A nanobody against a Streptomyces DUF5133 domain-containing protein

Let's begin with the surface this nanobody covers. It is a mostly helical face of a DUF5133 domain-containing protein from Streptomyces, where leucines and a valine lie among polar and charged side chains.

Here is the target: MLTPSPDVMRTLLARYNELQLRHSQDSDYELQRSLEDVTYTLCVSTGTRTVHDALLAADSILRKAASEEEAAAGIPVQRMTGARPAIPKPRTL

And here is the starting nanobody: EVQLVESGGGLVQPGGSLTLSCAASGFDVRFYLVAWYRQAPGKKRELVAGILFLGGTYYMDSVKGRFTISRDNAKNSVYLQMNSLRAEDTAVYYCARLGQFGPGEDERTHWGQGTLVTVSS

Nothing here is measured at the bench: the structures and the verdict on each mutation are computed predictions. Residues are numbered sequentially along each chain, without an antibody numbering scheme.

One helical stretch of the target presents L13, N17, Q20, L21, S24 and Q25. Another carries L35 and E36, and a third offers V51, L55 and D59. Every mutation is in the binder, and each mutant is built on and compared with the baseline, the best design so far.

Mutant 1. For the binder carrying L52→F/G99→P, predicted association with the target is favored over the starting baseline. In CDR2, F52 lies against the target's N17 and L21, as the leucine does. In CDR3, proline keeps the backbone hydrogen bond to target Q20, while framework Y37 loses its bond to target S24. Perhaps the ring fills the space better, or proline steadies the loop. We carry both forward.

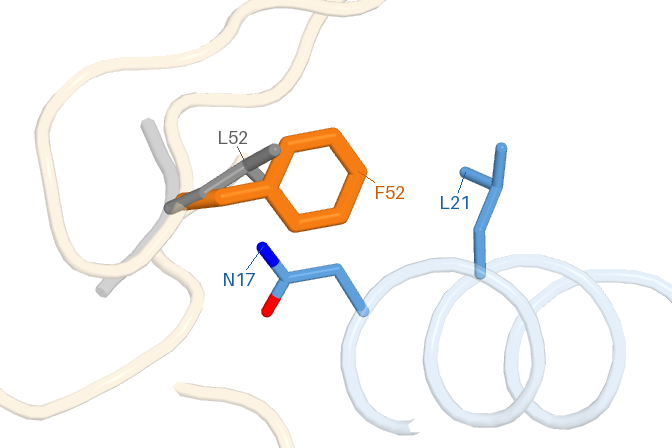
L52→F beside target N17 and L21, with the old side chain in gray, the new one in orange and target residues in blue. Dashes in these pictures mark polar contacts in a single prediction; a bond that most other predictions lack is treated as absent in the text.

Mutant 2. Now, when it comes to Y58→M, predicted binding gets worse. This CDR2 tyrosine rests on target L21 and hydrogen-bonds to Q25. Methionine keeps only the L21 contact, so the missing bond or the missing ring may be the cost. Y58 stays.

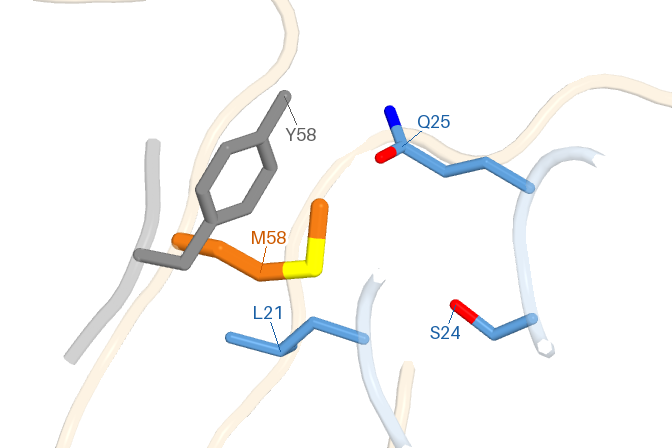
Y58→M with target L21, S24 and Q25.

Mutant 3. L33→Y/G56→P yields a binder expected to grip the target far more firmly than the baseline. In CDR1, L33 touches only target Q20, whereas tyrosine spans Q20, L21 and S24 and hydrogen-bonds to that serine. In CDR2, P56 just grazes target N17, where glycine makes no steady contact. Binder F101 also gains target E36, and binder L47 leaves target Q25. Wider coverage or a stiffer loop could be responsible, and both mutations join the baseline.

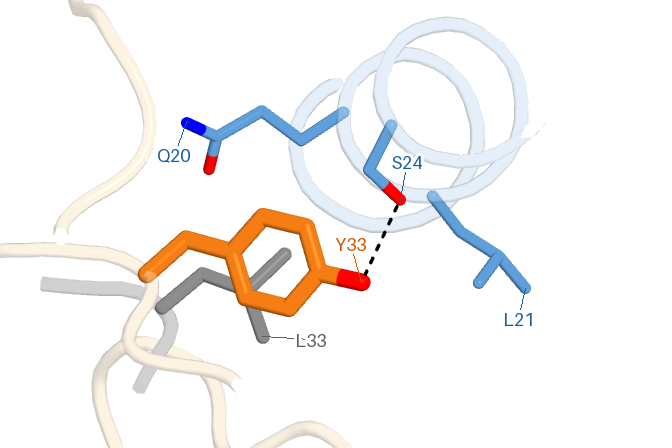
L33→Y with target Q20, L21 and S24.

Mutant 4. With F101→E, modelled association is strongly disfavored relative to the baseline. This CDR3 ring nestles among the target's H23, Q32, L35 and E36. The mutant cannot be placed reliably, so we have no new contacts to read. Plausibly, it suffers from giving up a hydrophobic ring and bringing a negative charge toward target E36.

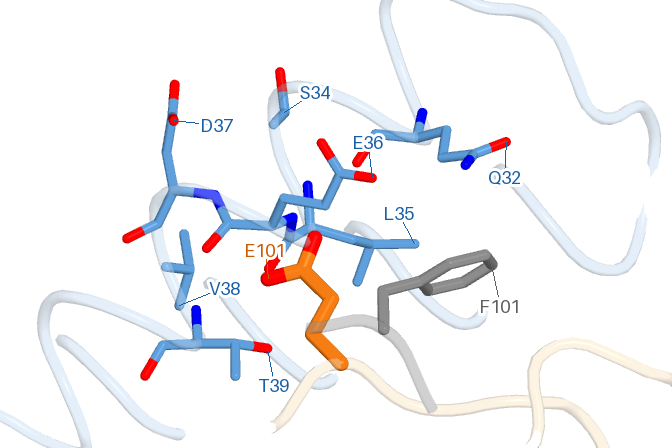
F101→E laid onto the baseline's pose, with target residues including Q32, L35, E36 and T39.

Mutant 5. When it comes to F53→I/Q100→Y, predicted binding gets much worse. In CDR2, F53 bridges target L13 and L55, but isoleucine reaches only L55. In CDR3, Y100 keeps glutamine's contact with target V51 and adds Y16 and L55. So touching more residues is no guarantee of improvement, though we cannot say which mutation does the damage.

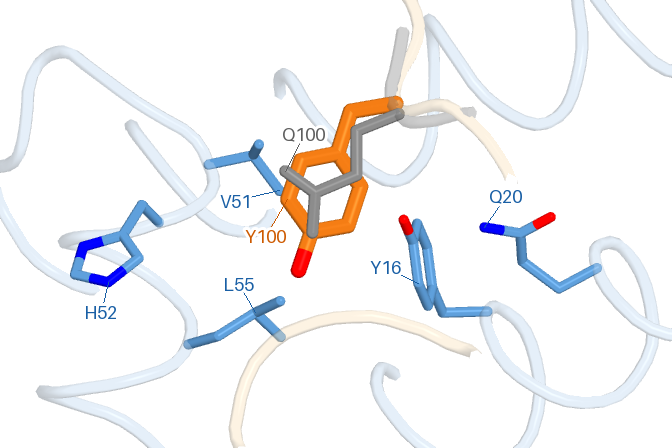
Q100→Y with target Y16, Q20, V51, H52 and L55.

Mutant 6. Y33→L/E107→G gives a binder predicted to hold on about as firmly as the baseline. Leucine keeps target Q20 but gives up L21 and S24, while glycine removes a CDR3 negative charge near target E36. Binder L47 regains target Q25, and binder Q100 hydrogen-bonds to target Y16. Relief from repulsion may offset the lost tyrosine, or the tyrosine may matter less than its contacts suggest. We keep neither mutation.

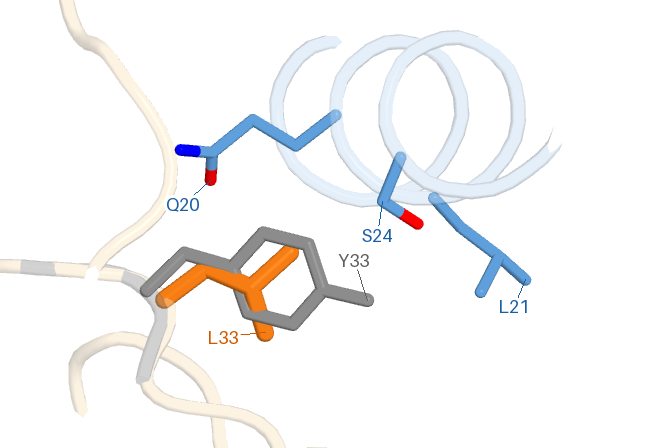
Y33→L with target Q20, L21 and S24.

Mutant 7. For the binder carrying F53→I/F101→L, computed association is heavily disfavored. I53 holds target L55 but trades L13 for Y16. L101 keeps target L35 and loses H23, Q32 and E36. Elsewhere, binder Y33 lets go of target S24, and binder R30 sits near the target's like-charged R63. Leucine may be too small to replace the ring at 101, although the two mutations aren't separated here.

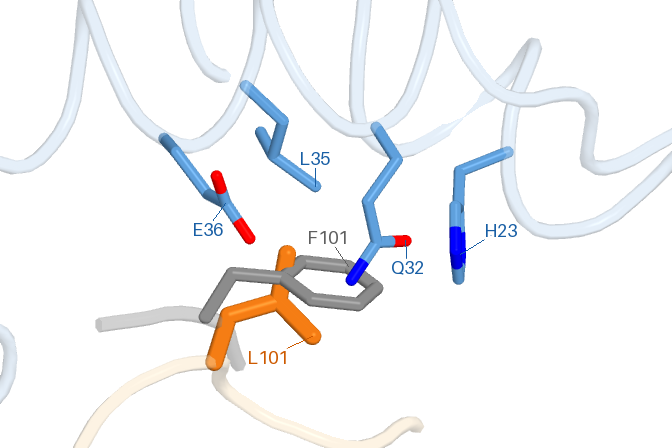
F101→L with target H23, Q32, L35 and E36.

Mutant 8. Now, with F52→Y/L98→I, modelled binding gets far worse. Y52 still lies on target N17 and L21, and I98, in CDR3, still meets target S24, so the local contacts don't explain it. The visible losses are indirect: binder Y33's hydrogen bond to target S24, and binder L54's contact with target D59.

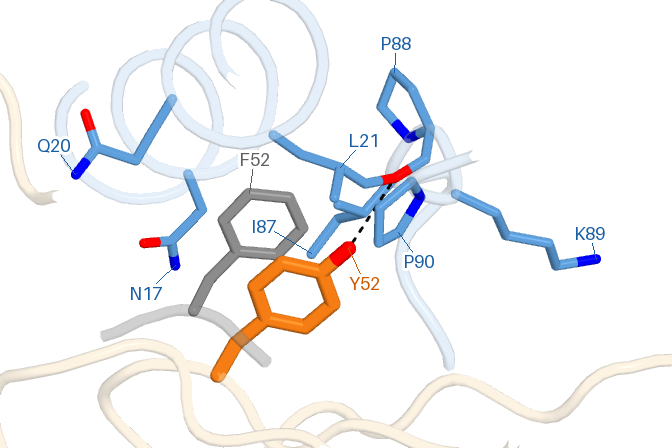
F52→Y with target N17, Q20, L21 and the stretch from I87 to P90.

Mutant 9. F53→Y/L54→Y yields a binder whose predicted grip roughly matches the baseline's. Y53 keeps target L13, leaves L55 and hydrogen-bonds to D59. Its CDR2 neighbor at 54 moves from target D59 to R10, L13 and A14, with a backbone hydrogen bond to N17. Meanwhile, binder Y33 loses target S24, and binder F52 loses target L21. Gains and losses seem to cancel, and the baseline stands.

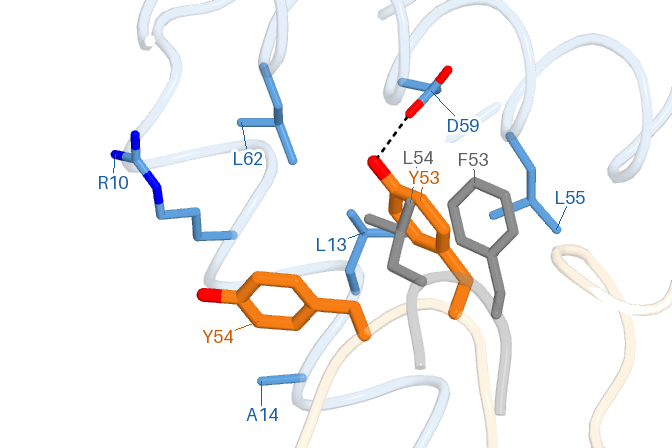
F53→Y/L54→Y with target R10, L13, A14, L55, D59 and L62.

Mutant 10. With Y33→I/F52→N, association is predicted to be strongly disfavored. I33 touches target N17 and Q20 without tyrosine's reach to L21 and S24. N52 leaves target L21 and only brushes N17, and binder Y58 loses its bond to target Q25. Taking two rings away from the same exposed leucine is a likely cost.

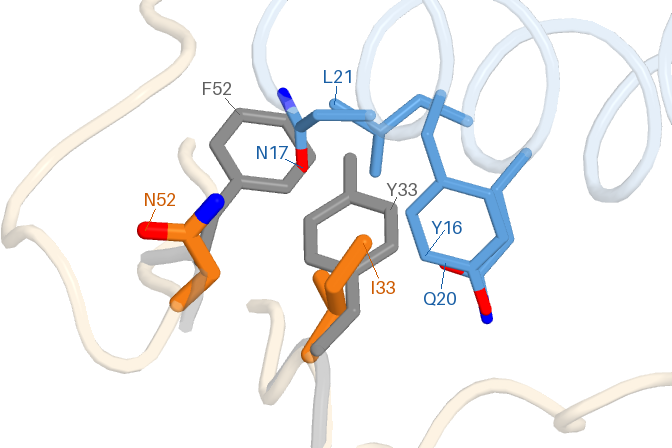
Y33→I/F52→N with target Y16, N17, Q20 and L21, the baseline laid onto the new pose.

Mutant 11. As for Q100→G, computed binding gets much worse. Glutamine leans on target V51, whereas glycine merely skims Y16, T39 and V51, and the binder shifts on the target. Glycine removes the side chain and frees the backbone, and either could unsettle CDR3.

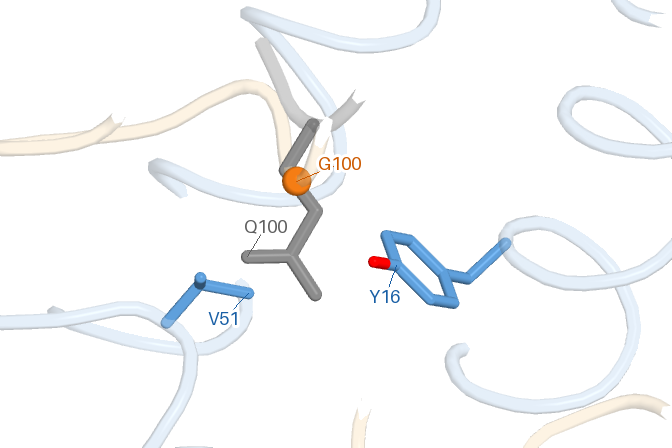
Q100→G with target Y16 and V51, the baseline laid onto the new pose.

Mutant 12. F53→V/L54→F produces a binder expected to grip about as firmly as the baseline. Valine keeps target L55 and loses L13. But notice its neighbor: where L54 touches only target D59, F54 covers L13, L55, A58, D59 and L62. A ring at 54 appears to stand in for the one at 53. Neither mutation is carried forward.

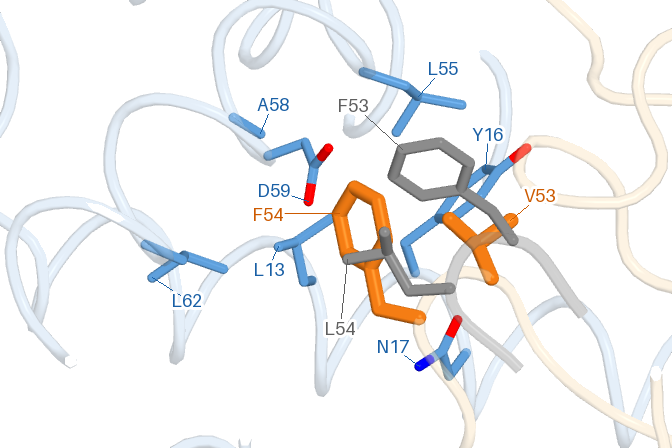
F53→V/L54→F with target residues including L13, L55, A58, D59 and L62.

Mutant 13. For the binder carrying Y33→F/L98→D, predicted association falls far below the baseline's. Both original residues touch target S24, with Y33 also covering Q20 and L21. No trustworthy pose emerges for the mutant. We can only infer a cost from the missing hydroxyl or from putting a charge, which prefers water, in leucine's place.

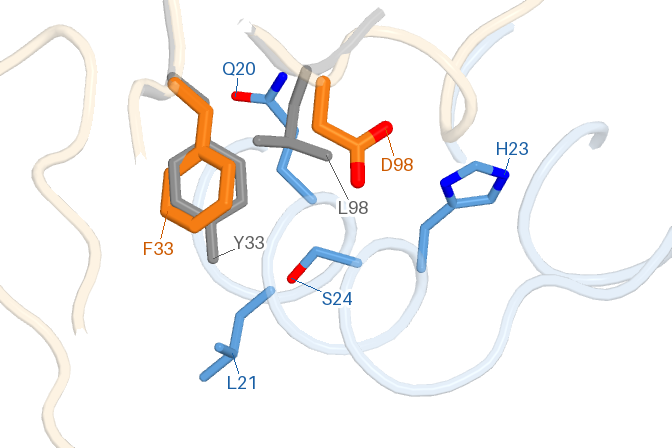
Y33→F/L98→D laid onto the baseline's pose, with target Q20, L21, H23 and S24.

Mutant 14. Now, when it comes to F52→N alone, predicted binding gets far worse. Asparagine hydrogen-bonds to target N17 and Q20 but gives up the ring's contact with L21, and binder Y33 loses its bond to target S24. The new polar bonds apparently cannot replace hydrophobic coverage. This mutation could be enough to account for mutant 10.

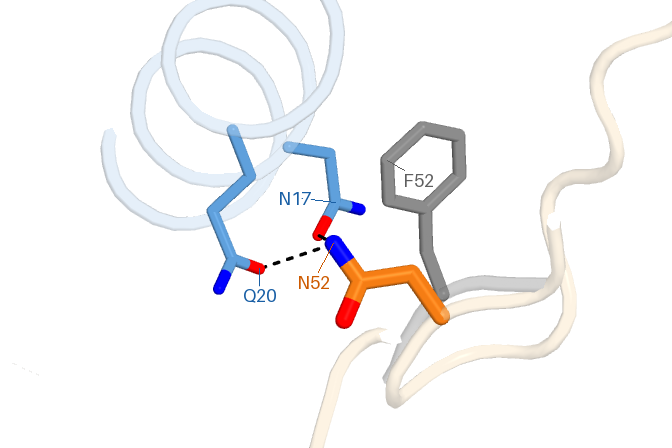
F52→N with target N17 and Q20, the baseline laid onto the new pose.

Mutant 15. Y33→F/L98→I yields a binder modelled to hold about as firmly as the baseline. F33 keeps target Q20 and L21 but loses S24, which I98 touches just as leucine does. The hydroxyl at 33 therefore looks dispensable and isoleucine at 98 tolerable. That points suspicion toward F52→Y in mutant 8 and L98→D in mutant 13. The baseline is unchanged.

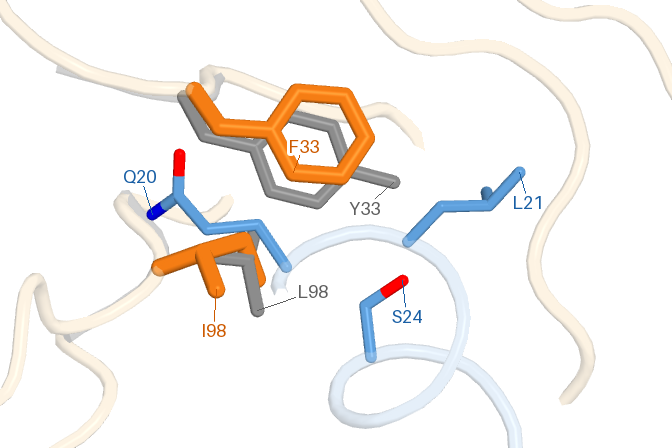
Y33→F/L98→I with target Q20, L21 and S24.

Mutant 16. With Y58→W/L98→D, computed association is strongly disfavored. Tryptophan stays on target L21 but lacks tyrosine's bond to Q25. Aspartate trades leucine's packing on target S24 for glancing contact with Q20 and S24, and the binder changes position. This fits a penalty for charge at 98, though tryptophan may contribute.

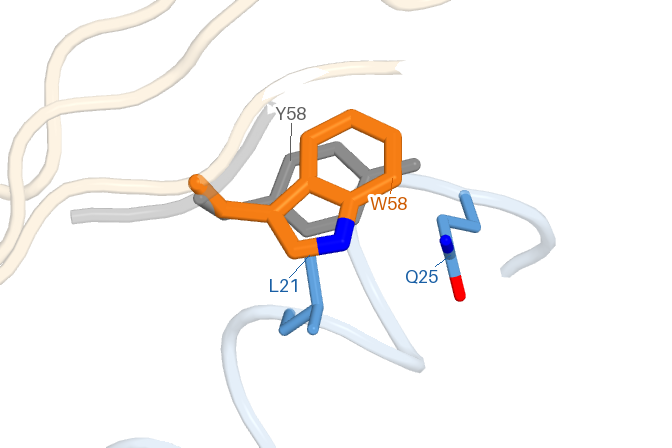
Y58→W with target L21 and Q25.

Mutant 17. When it comes to R30→Y, predicted binding gets better. This CDR1 arginine has no steady partner, while tyrosine lies against target D59 and hydrogen-bonds to it. That seems to outweigh binder L54 leaving target D59 and binder F101 leaving target E36. Removing a positive charge near target R63 may also help. We keep Y30.

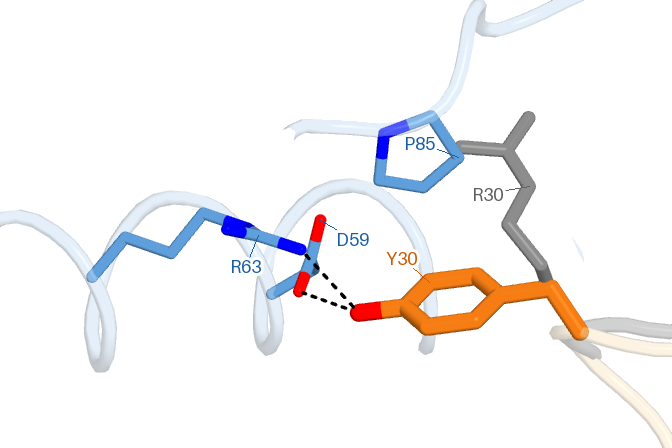
R30→Y with target D59, R63 and P85, the baseline laid onto the new pose.

That makes mutant 17 our best design overall. It carries R30→Y/L33→Y/L52→F/G56→P/G99→P, has a confidently modelled interface, and is predicted to bind far better than the start.

Here is its sequence: EVQLVESGGGLVQPGGSLTLSCAASGFDVYFYYVAWYRQAPGKKRELVAGIFFLGPTYYMDSVKGRFTISRDNAKNSVYLQMNSLRAEDTAVYYCARLPQFGPGEDERTHWGQGTLVTVSS

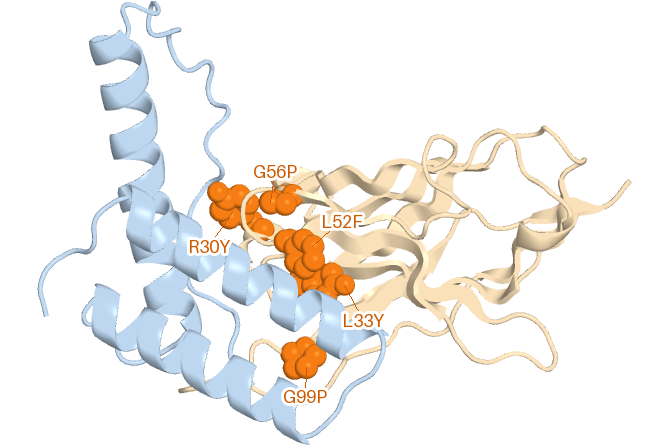
The whole final complex, with the target in pale blue, the binder in pale orange and side chains that differ from the start as orange spheres.

So what does this target want? The predictions favor aromatic side chains spread across its helices. The clearest cases are binder F52 on target N17 and L21, F101 among target H23, Q32 and L35, Y58 on target L21 and Q25, and Y30 on target D59. They also favor keeping binder Q100 against target V51.

Paired mutations give softer guidance. They support a ring at binder position 53 or 54 over the target's L13 patch, leucine or isoleucine at 98, and tyrosine or phenylalanine at 33, although leucine there holds level alongside E107→G. The binder's prolines at 56 and 99 accompany predicted gains, but neither is tested alone.

As for what to avoid in the binder, the predictions argue against glutamate at 101, asparagine at 52, glycine at 100 and methionine at 58, and probably aspartate at 98 and tyrosine at 52. On this surface, they favor hydrogen bonds that come with packing over those that replace it.